# Substitutions in a minibinder against a DUF4174 protein

The target was a DUF4174 domain-containing protein from Methylobacterium.

Target sequence: MARGWRMVGAMLAGVTAAQAAENPLARDRWSSRVLVISAPEPGDPRVVAQRAELDRARAGATERDLVIREAFGDTAEARRLRAALGLPADGFRVVLVGKDGEAKRTGTAPIPADALFETIDAMPMRRGERGR

Starting minibinder sequence: NPNDPDAPLTPEQLARIEAYAKEAERLFDAKMKDRGNTALLEKFVSYMYKILNSMTAAEAKEFEKRAPMFFDS

A model of the two together, with the target as the first chain:
Amino acid sequence: MARGWRMVGAMLAGVTAAQAAENPLARDRWSSRVLVISAPEPGDPRVVAQRAELDRARAGATERDLVIREAFGDTAEARRLRAALGLPADGFRVVLVGKDGEAKRTGTAPIPADALFETIDAMPMRRGERGR
Amino acid sequence: NPNDPDAPLTPEQLARIEAYAKEAERLFDAKMKDRGNTALLEKFVSYMYKILNSMTAAEAKEFEKRAPMFFDS
């Protein structure tokens, strides 16, 4: 929880809500897991392949509260998302971000949906979700 | 020192952290029983931000120990 705690601590030390809002994943925290797909262009074959994996497994992704966020090109939003996760702008990267806001798995190639689900299903919170 | 994660906790602090964990778990359970209810999700998310913003480093460490599921999510 260090990344989220430091941001929160900075707010308590007089950092404004606008500065805290520079974390583009704050809206997902505690509600969604996020697969962040970063690449120079949306047409990158690895981006297409990664999206196809999630499309084929849509029901399983929905059950796990998994959503996709994308960082393409040089928009301000893409830069903020990459900065939040330490991602380069000039290559393909994919990151699974937990509901706690922490990176759980990073790849330089598409991650199959069943591997993403296996990673999520090992989390204590996911076990709690299934037992309700 | 609010930034020392190893600072000793008073009995009052321990009781408060226990109450936070129980309520966080109660709100989590409520939202999972009614997954389409955005008000319950918002209540859970708001409570988590509220309690985490109010904690010292030592309190947060104790909260994680008592409710670890929120920290591997």
């Amino acid at each position: 929880m260090a990344r989220g705690w430091r941001m929160v601590g900075a707010m308590l030390a007089g950092v404004t809500a606008a500065q805290a809002a520079e974390n583009p994943l704050a809206r997902d925290r505690w509600s969604s897991r996020v697969l962040v797909i970063s690449a120079p262009e949306p047409g990158d074959p690895r981006v297409v392949a990664q999206r196809a994996e999630l499309d084929r497994a849509r029901a399983g992704a929905t059950e796990r509260d998994l959503v996709i966020r994308e960082a393409f090109g040089d928009t301000a939003e893409a830069r903020r998302l990459r900065a939040a996760l330490g991602l380069p702008a000039d290559g393909f990267r994919v990151v699974l971000v937990g509901k706690d806001g922490e990176a759980k798995r990073t790849g330089t190639a598409p991650i199959p949906a069943d591997a993403l689900f296996e990673t999520i299903d090992a989390m204590p919170m996911r076990r709690g979700e299934r037992g309700r | 020192n609010p930034n020392d994660p190893d600072a000793p906790l008073t009995p009052e602090q321990l009781a408060r952290i226990e109450a936070y964990a129980k309520e966080a778990e109660r709100l989590f359970d409520a939202k999972m029983k009614d997954r389409g209810n955005t008000a319950l999700l918002e209540k859970f998310v708001s409570y988590m931000y509220k309690i985490l913003n109010s904690m010292t480093a030592a309190e947060a460490k104790e909260f994680e120990k008592r409710a670890p599921m929120f920290f591997d999510s």

All structures and binding outcomes described here were predicted by computation, and none was measured.

## 1. Phe28Ile

The first mutant placed isoleucine in the binder's first helix, where Phe28 had rested against the target's Met125, Gly128, Glu129 and Arg132. Predicted binding was reduced, and the starting design remained the running best. The mutant could not be placed reliably on the target. A short, branched side chain may have been unable to cover the surface spanned by the flat ring.

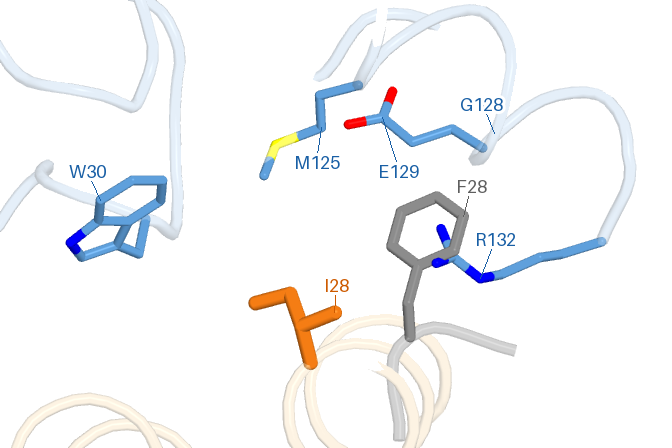
Phe28Ile, with the old side chain in gray, the new one in orange, and target residues Trp30, Met125, Gly128, Glu129 and Arg132 in blue. The close-ups each come from a single predicted structure, whose polar contacts are dashed; the text follows the consensus of the predictions, so the two can differ.

## 2. Met48Phe

Met48, in the binder's second helix, lay against the target's Trp30 and was changed to phenylalanine. The calculation disfavored this mutant, and it was set aside. No dependable arrangement of the complex emerged. Methionine can bend around a neighboring tryptophan, whereas a rigid ring perhaps could not fit the same space.

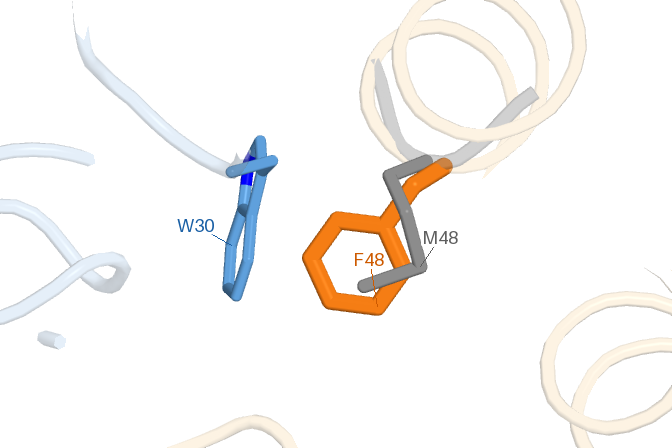
Met48Phe beside target Trp30, with the mutant laid onto the earlier design's pose.

## 3. Met48Tyr

Tyrosine was next substituted for the same methionine beside target Trp30. This mutant was expected to be a weaker binder than the running best, so Met48 stayed. Its position on the target was also uncertain. Taken together, the two aromatic substitutions suggested that the site suited a slender, flexible side chain.

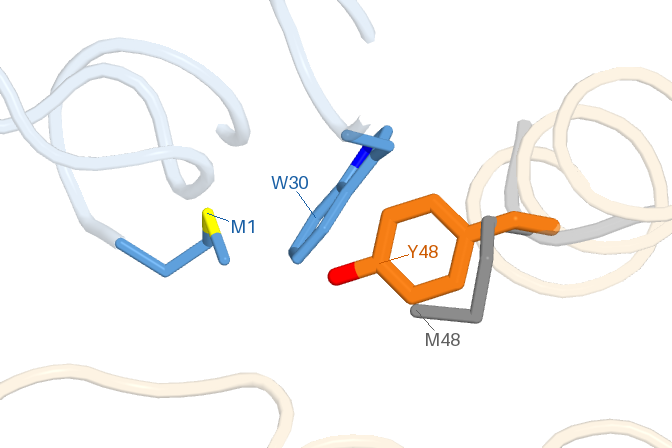
Met48Tyr laid onto the earlier design's pose, with target Met1 and Trp30.

## 4. Phe71Pro

Phe71, in the binder's C-terminal loop, only grazed the target's Trp5, Asp100 and Lys104. Its replacement by proline was predicted to destabilize the complex and was not kept. The mutant had no well-defined binding mode. Since the ring had made so little contact, the cause may have lain in the backbone: proline restricts rotation and removes an amide hydrogen, which could have distorted the loop.

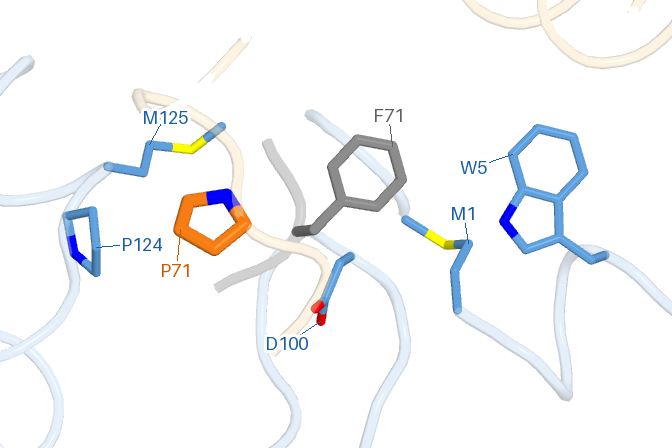
Phe71Pro laid onto the earlier design's pose, with target Met1, Trp5, Asp100, Pro124 and Met125.

## 5. Asp72Ile

Isoleucine replaced Asp72 in the same loop. The aspartate had formed a salt bridge with target Lys104, touched target Met123 and Pro124, and shared a backbone-to-backbone hydrogen bond with target Met125. The substitution was predicted to be harmful, leaving the running best unchanged. New contacts could not be assigned with confidence. A hydrophobic side chain that branches close to the backbone may have been incompatible with the shape of this loop.

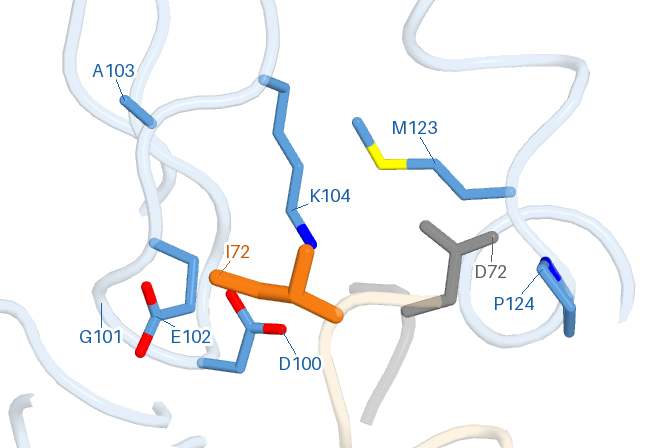
Asp72Ile laid onto the earlier design's pose, with target residues including Asp100, Lys104, Met123 and Pro124.

## 6. Phe70Ile

The binder's loop residue Phe70, which contacted both Trp30 and Met125 of the target, was changed to isoleucine. Predicted binding fell, and phenylalanine was retained. The calculation gave no trustworthy placement for the mutant. Both side chains are hydrophobic, so the reach and flat face of the ring probably mattered in bridging the two target residues.

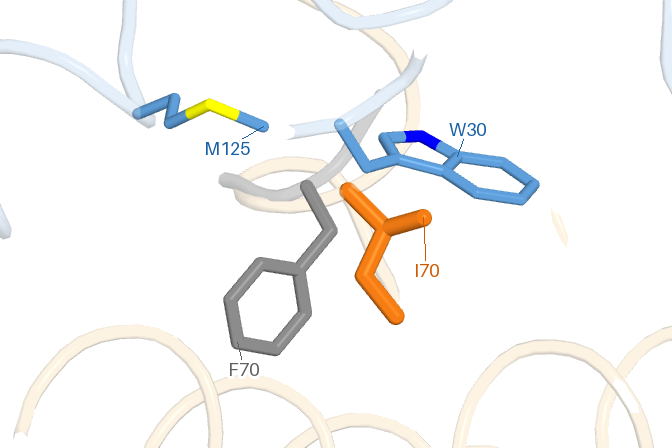
Phe70Ile with target Trp30 and Met125.

## 7. Ser73Trp

Tryptophan replaced the binder's last residue, Ser73, whose backbone had hydrogen-bonded to target Arg33 while the residue nestled against target Lys99, Asp100 and Met125. The mutant was disfavored by the calculation and dropped. How it would sit on the target remained unresolved. A site that enclosed a small serine plausibly had no room for an indole ring.

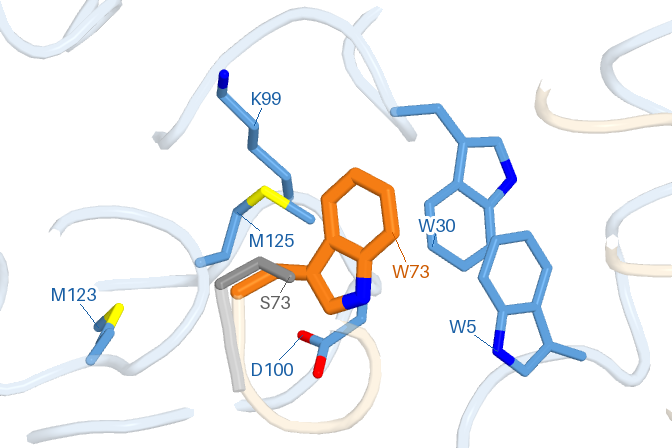
Ser73Trp with target Trp5, Trp30, Lys99, Asp100, Met123 and Met125.

## 8. Asp72Asn

This mutant exchanged the binder's Asp72 for its neutral amide counterpart. The aspartate had paired with target Lys104, lain against target Met123 and Pro124, and bonded through its backbone to that of target Met125. Predicted binding was greatly improved, and the mutant became the running best.

In place of those contacts, Asn72 made a hydrogen bond from its backbone to target Asp100. The backbone of target Met125 now bonded to the backbone of binder Met69 and to the side chain of binder Ser73, which lost its packing against target Lys99 and Asp100. Removing a negative charge near target Asp100 may have allowed the loop to settle into an arrangement worth more than the salt bridge. Unlike isoleucine, asparagine preserved the size and polarity of aspartate.

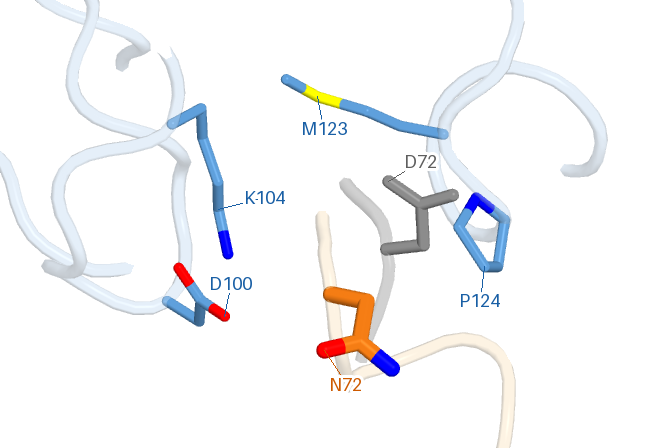
Asp72Asn with target Asp100, Lys104, Met123 and Pro124.

## 9. Leu41Glu

With Asn72 carried forward, glutamate replaced Leu41, a residue of the binder's second helix that touched target Ser31. The substitution was predicted to destabilize the complex and was discarded. Glu41 did form a hydrogen bond with Ser31, but this probably failed to repay the loss of nonpolar contact and the cost of partly withdrawing a charge from water.

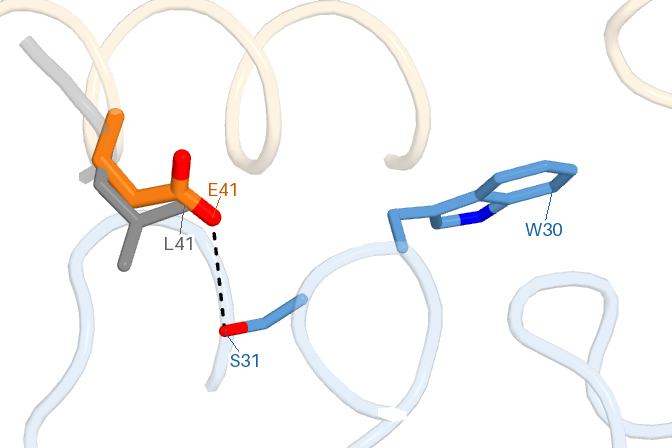
Leu41Glu with target Trp30 and Ser31.

## 10. Phe28Trp

The binder's Phe28, which lay across target Met125, Gly128, Glu129 and Arg132, was enlarged to tryptophan. A weaker binder was expected, and the running best stood.

Trp28 reached only Met125 and Glu129, and the binder shifted on the target. Binder Phe44 gained a contact with target Met125, and binder Lys31 was no longer near the like charge of target Lys99. However, the salt bridge from binder Asp29 to target Arg132 disappeared, as did the contact between binder Val45 and target Ser31. The larger ring seemed to fit only by displacing its neighbors.

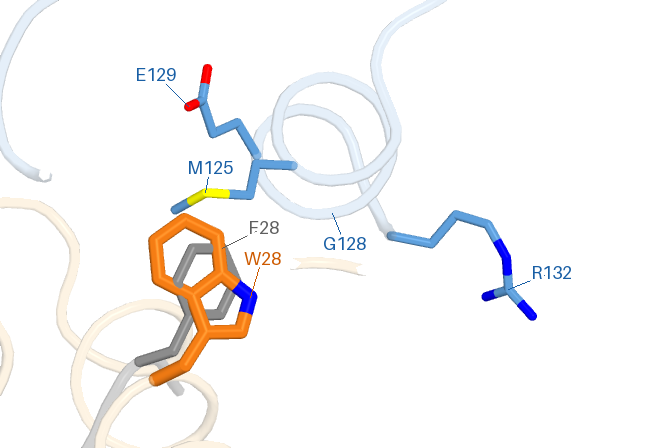
Phe28Trp with target Met125, Gly128, Glu129 and Arg132.

## 11. Phe28Asn

Asparagine then took the place of the same ring, facing target Met125, Gly128, Glu129 and Arg132. Predicted binding was sharply reduced, so Phe28 was kept. The mutant found no reliable position on the target. A small polar group presumably could not replace the broad nonpolar contact, and the isoleucine and tryptophan results pointed to a need for phenylalanine's particular size and shape.

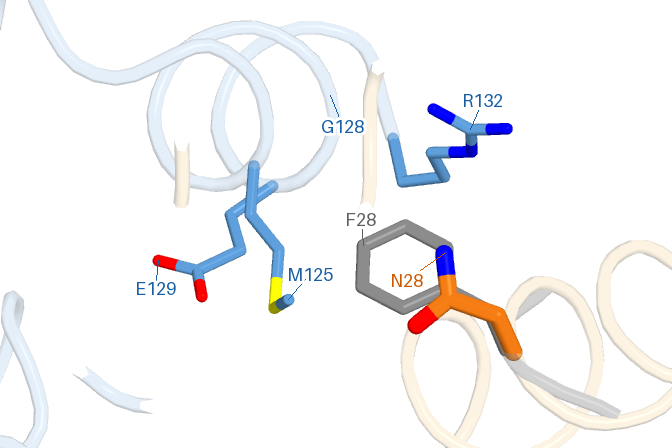
Phe28Asn laid onto the earlier design's pose, with target Met125, Gly128, Glu129 and Arg132.

## 12. Asn53Lys

Asn53, in the binder's second helix, had no consistent contact with the target and was changed to lysine. The calculation strongly disfavored the mutant, which was not carried forward. Lys53 also lacked a regular partner, but binder Tyr49 lost its contact with target Arg29, and binder Ser73 lost its hydrogen bond to the backbone of target Met125. The effect appeared to be indirect, and the contacts did not show how it arose.

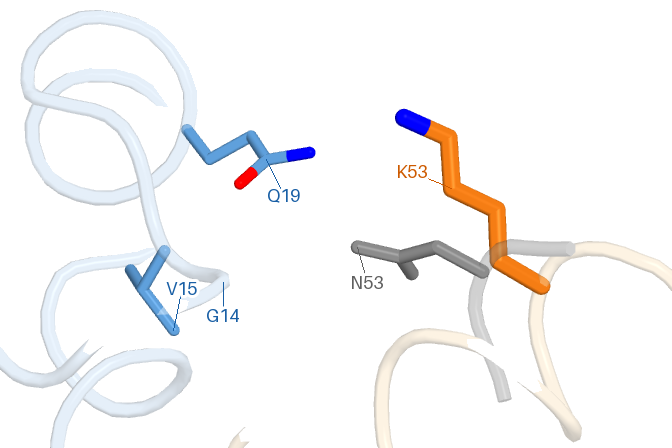
Asn53Lys with target Gly14, Val15 and Gln19.

## 13. Ala57Ile

In the binder's third helix, isoleucine replaced Ala57, which did not regularly touch the target. This substitution was predicted to be harmful, and alanine stayed. Ile57 made no lasting contact either, so the interface offered no explanation.

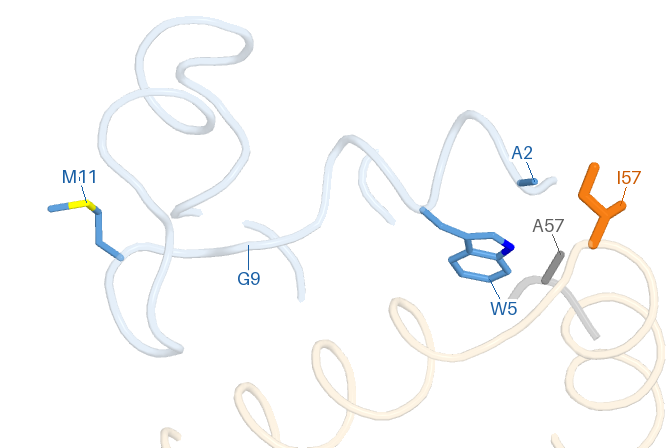
Ala57Ile with target Ala2, Trp5, Gly9 and Met11.

## 14. Pro2Asp

Pro2, in the binder's N-terminal loop and without a steady partner on the target, became aspartate. The mutant was expected to bind more weakly than the running best and was set aside. Asp2 likewise had no stable contact. Elsewhere, binder Leu52 met target Met7, and binder Glu64 and Phe71 met target Met1, but these gains did not account for the decline.

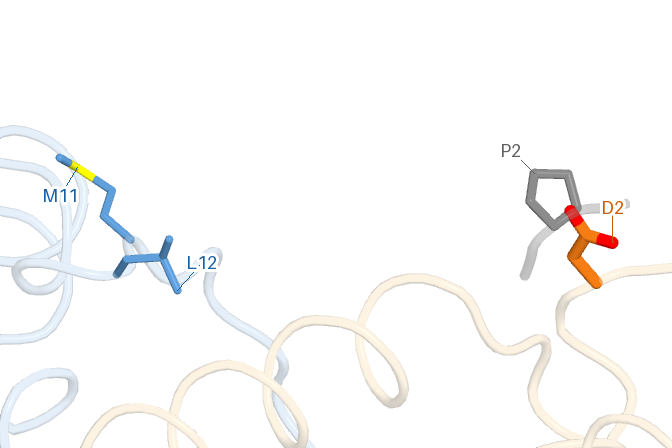
Pro2Asp with target Met11 and Leu12.

## 15. Tyr49Asn

Asparagine replaced Tyr49 in the binder's second helix. The tyrosine had hydrogen-bonded to the backbone of target Ala26 and leaned against target Arg29 and Trp30. The substitution was predicted to stabilize the complex, and it joined Asn72 in a new running best.

Asn49 only brushed the target's Gly14, Val15, Arg29 and Trp30, while the backbone of binder Ser73 gained a hydrogen bond to target Asp100. Despite its own contacts, the bulky tyrosine may have prevented the binder from seating its C-terminal loop fully.

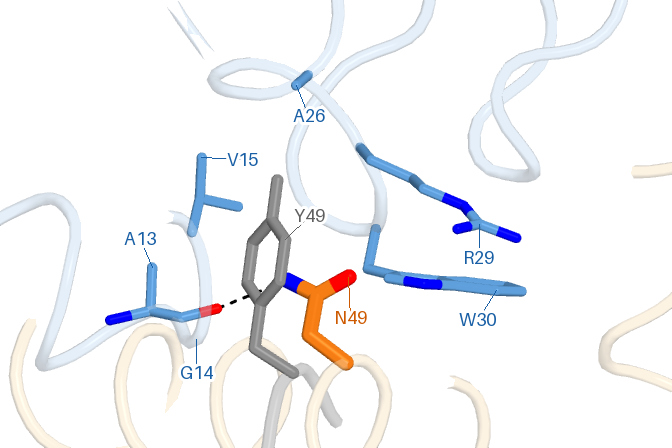
Tyr49Asn with target Ala13, Gly14, Val15, Ala26, Arg29 and Trp30.

## 16. Ser73Phe

Phenylalanine was substituted for the binder's terminal serine. In the running best, the backbone of Ser73 hydrogen-bonded to target Arg33 and Asp100 and to the backbone of target Lys99. The serine also lay against target Met125 and bonded to its backbone through the hydroxyl. This mutant was expected to be a far weaker binder and was rejected.

Phe73 made only a glancing contact with target Pro124. Binder Phe70 lost target Met125, and binder Asn72 lost its bond to target Asp100. New contacts from binder Phe44, Met69 and Asn72 to target Met125, Arg132 and Lys104, respectively, did not compensate. As with tryptophan, the ring was probably too large for the serine's site.

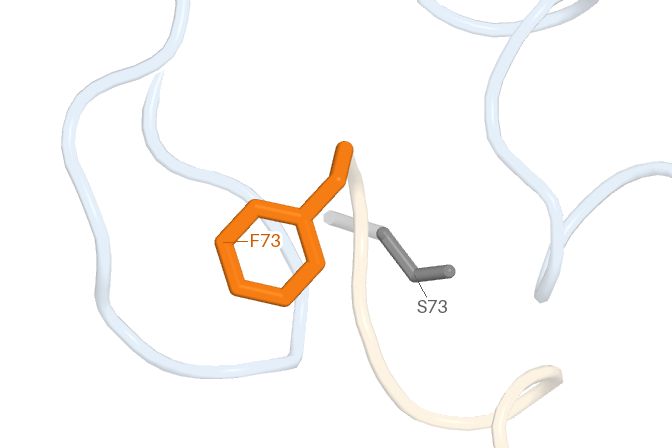
Ser73Phe, with the old binder laid onto the new pose and no target residue close enough to be drawn.

## The resulting design

The best design overall carried Asp72Asn and Tyr49Asn. Its predicted binding was much improved over the start, and its interface was modelled with confidence.

Final minibinder sequence: NPNDPDAPLTPEQLARIEAYAKEAERLFDAKMKDRGNTALLEKFVSYMNKILNSMTAAEAKEFEKRAPMFFNS

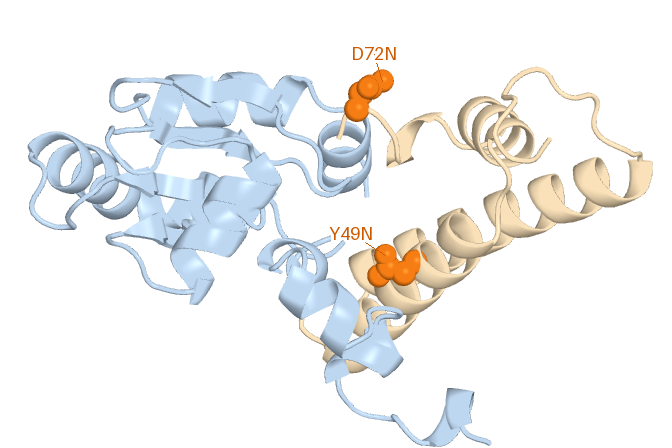
The whole final complex, with the target in pale blue, the binder in pale orange, and the side chains that differ from the start as orange spheres.

## What the predictions favored

The predictions favored a binder that covered two patches of the target with closely fitted nonpolar side chains. Around target Trp30 and Ser31 lay the binder's Leu41, Val45, Met48 and Leu52, with leucine preferred to glutamate at 41 and flexible methionine to aromatic rings at 48. Along the target stretch from Met125 to Arg132 lay binder Phe28 and Met32, supported by a salt bridge from Asp29 and hydrogen bonds from Arg35. Position 28 preferred phenylalanine to both smaller and larger residues, and binder Phe70 linked the two patches with another ring.

In the binder's C-terminal loop, the calculation favored neutral, polar asparagine at 72 and small serine at 73. With Met69, these formed hydrogen bonds, mostly through their backbones, to target Arg33, Lys99, Asp100 and Met125. At binder position 49, compact asparagine was preferred to tyrosine. The predictions argued against proline at 71, isoleucine at 70 or 72, and large rings at 73. They also disfavored Pro2Asp, Ala57Ile and especially Asn53Lys, so positions without direct contacts could not be assumed free to vary.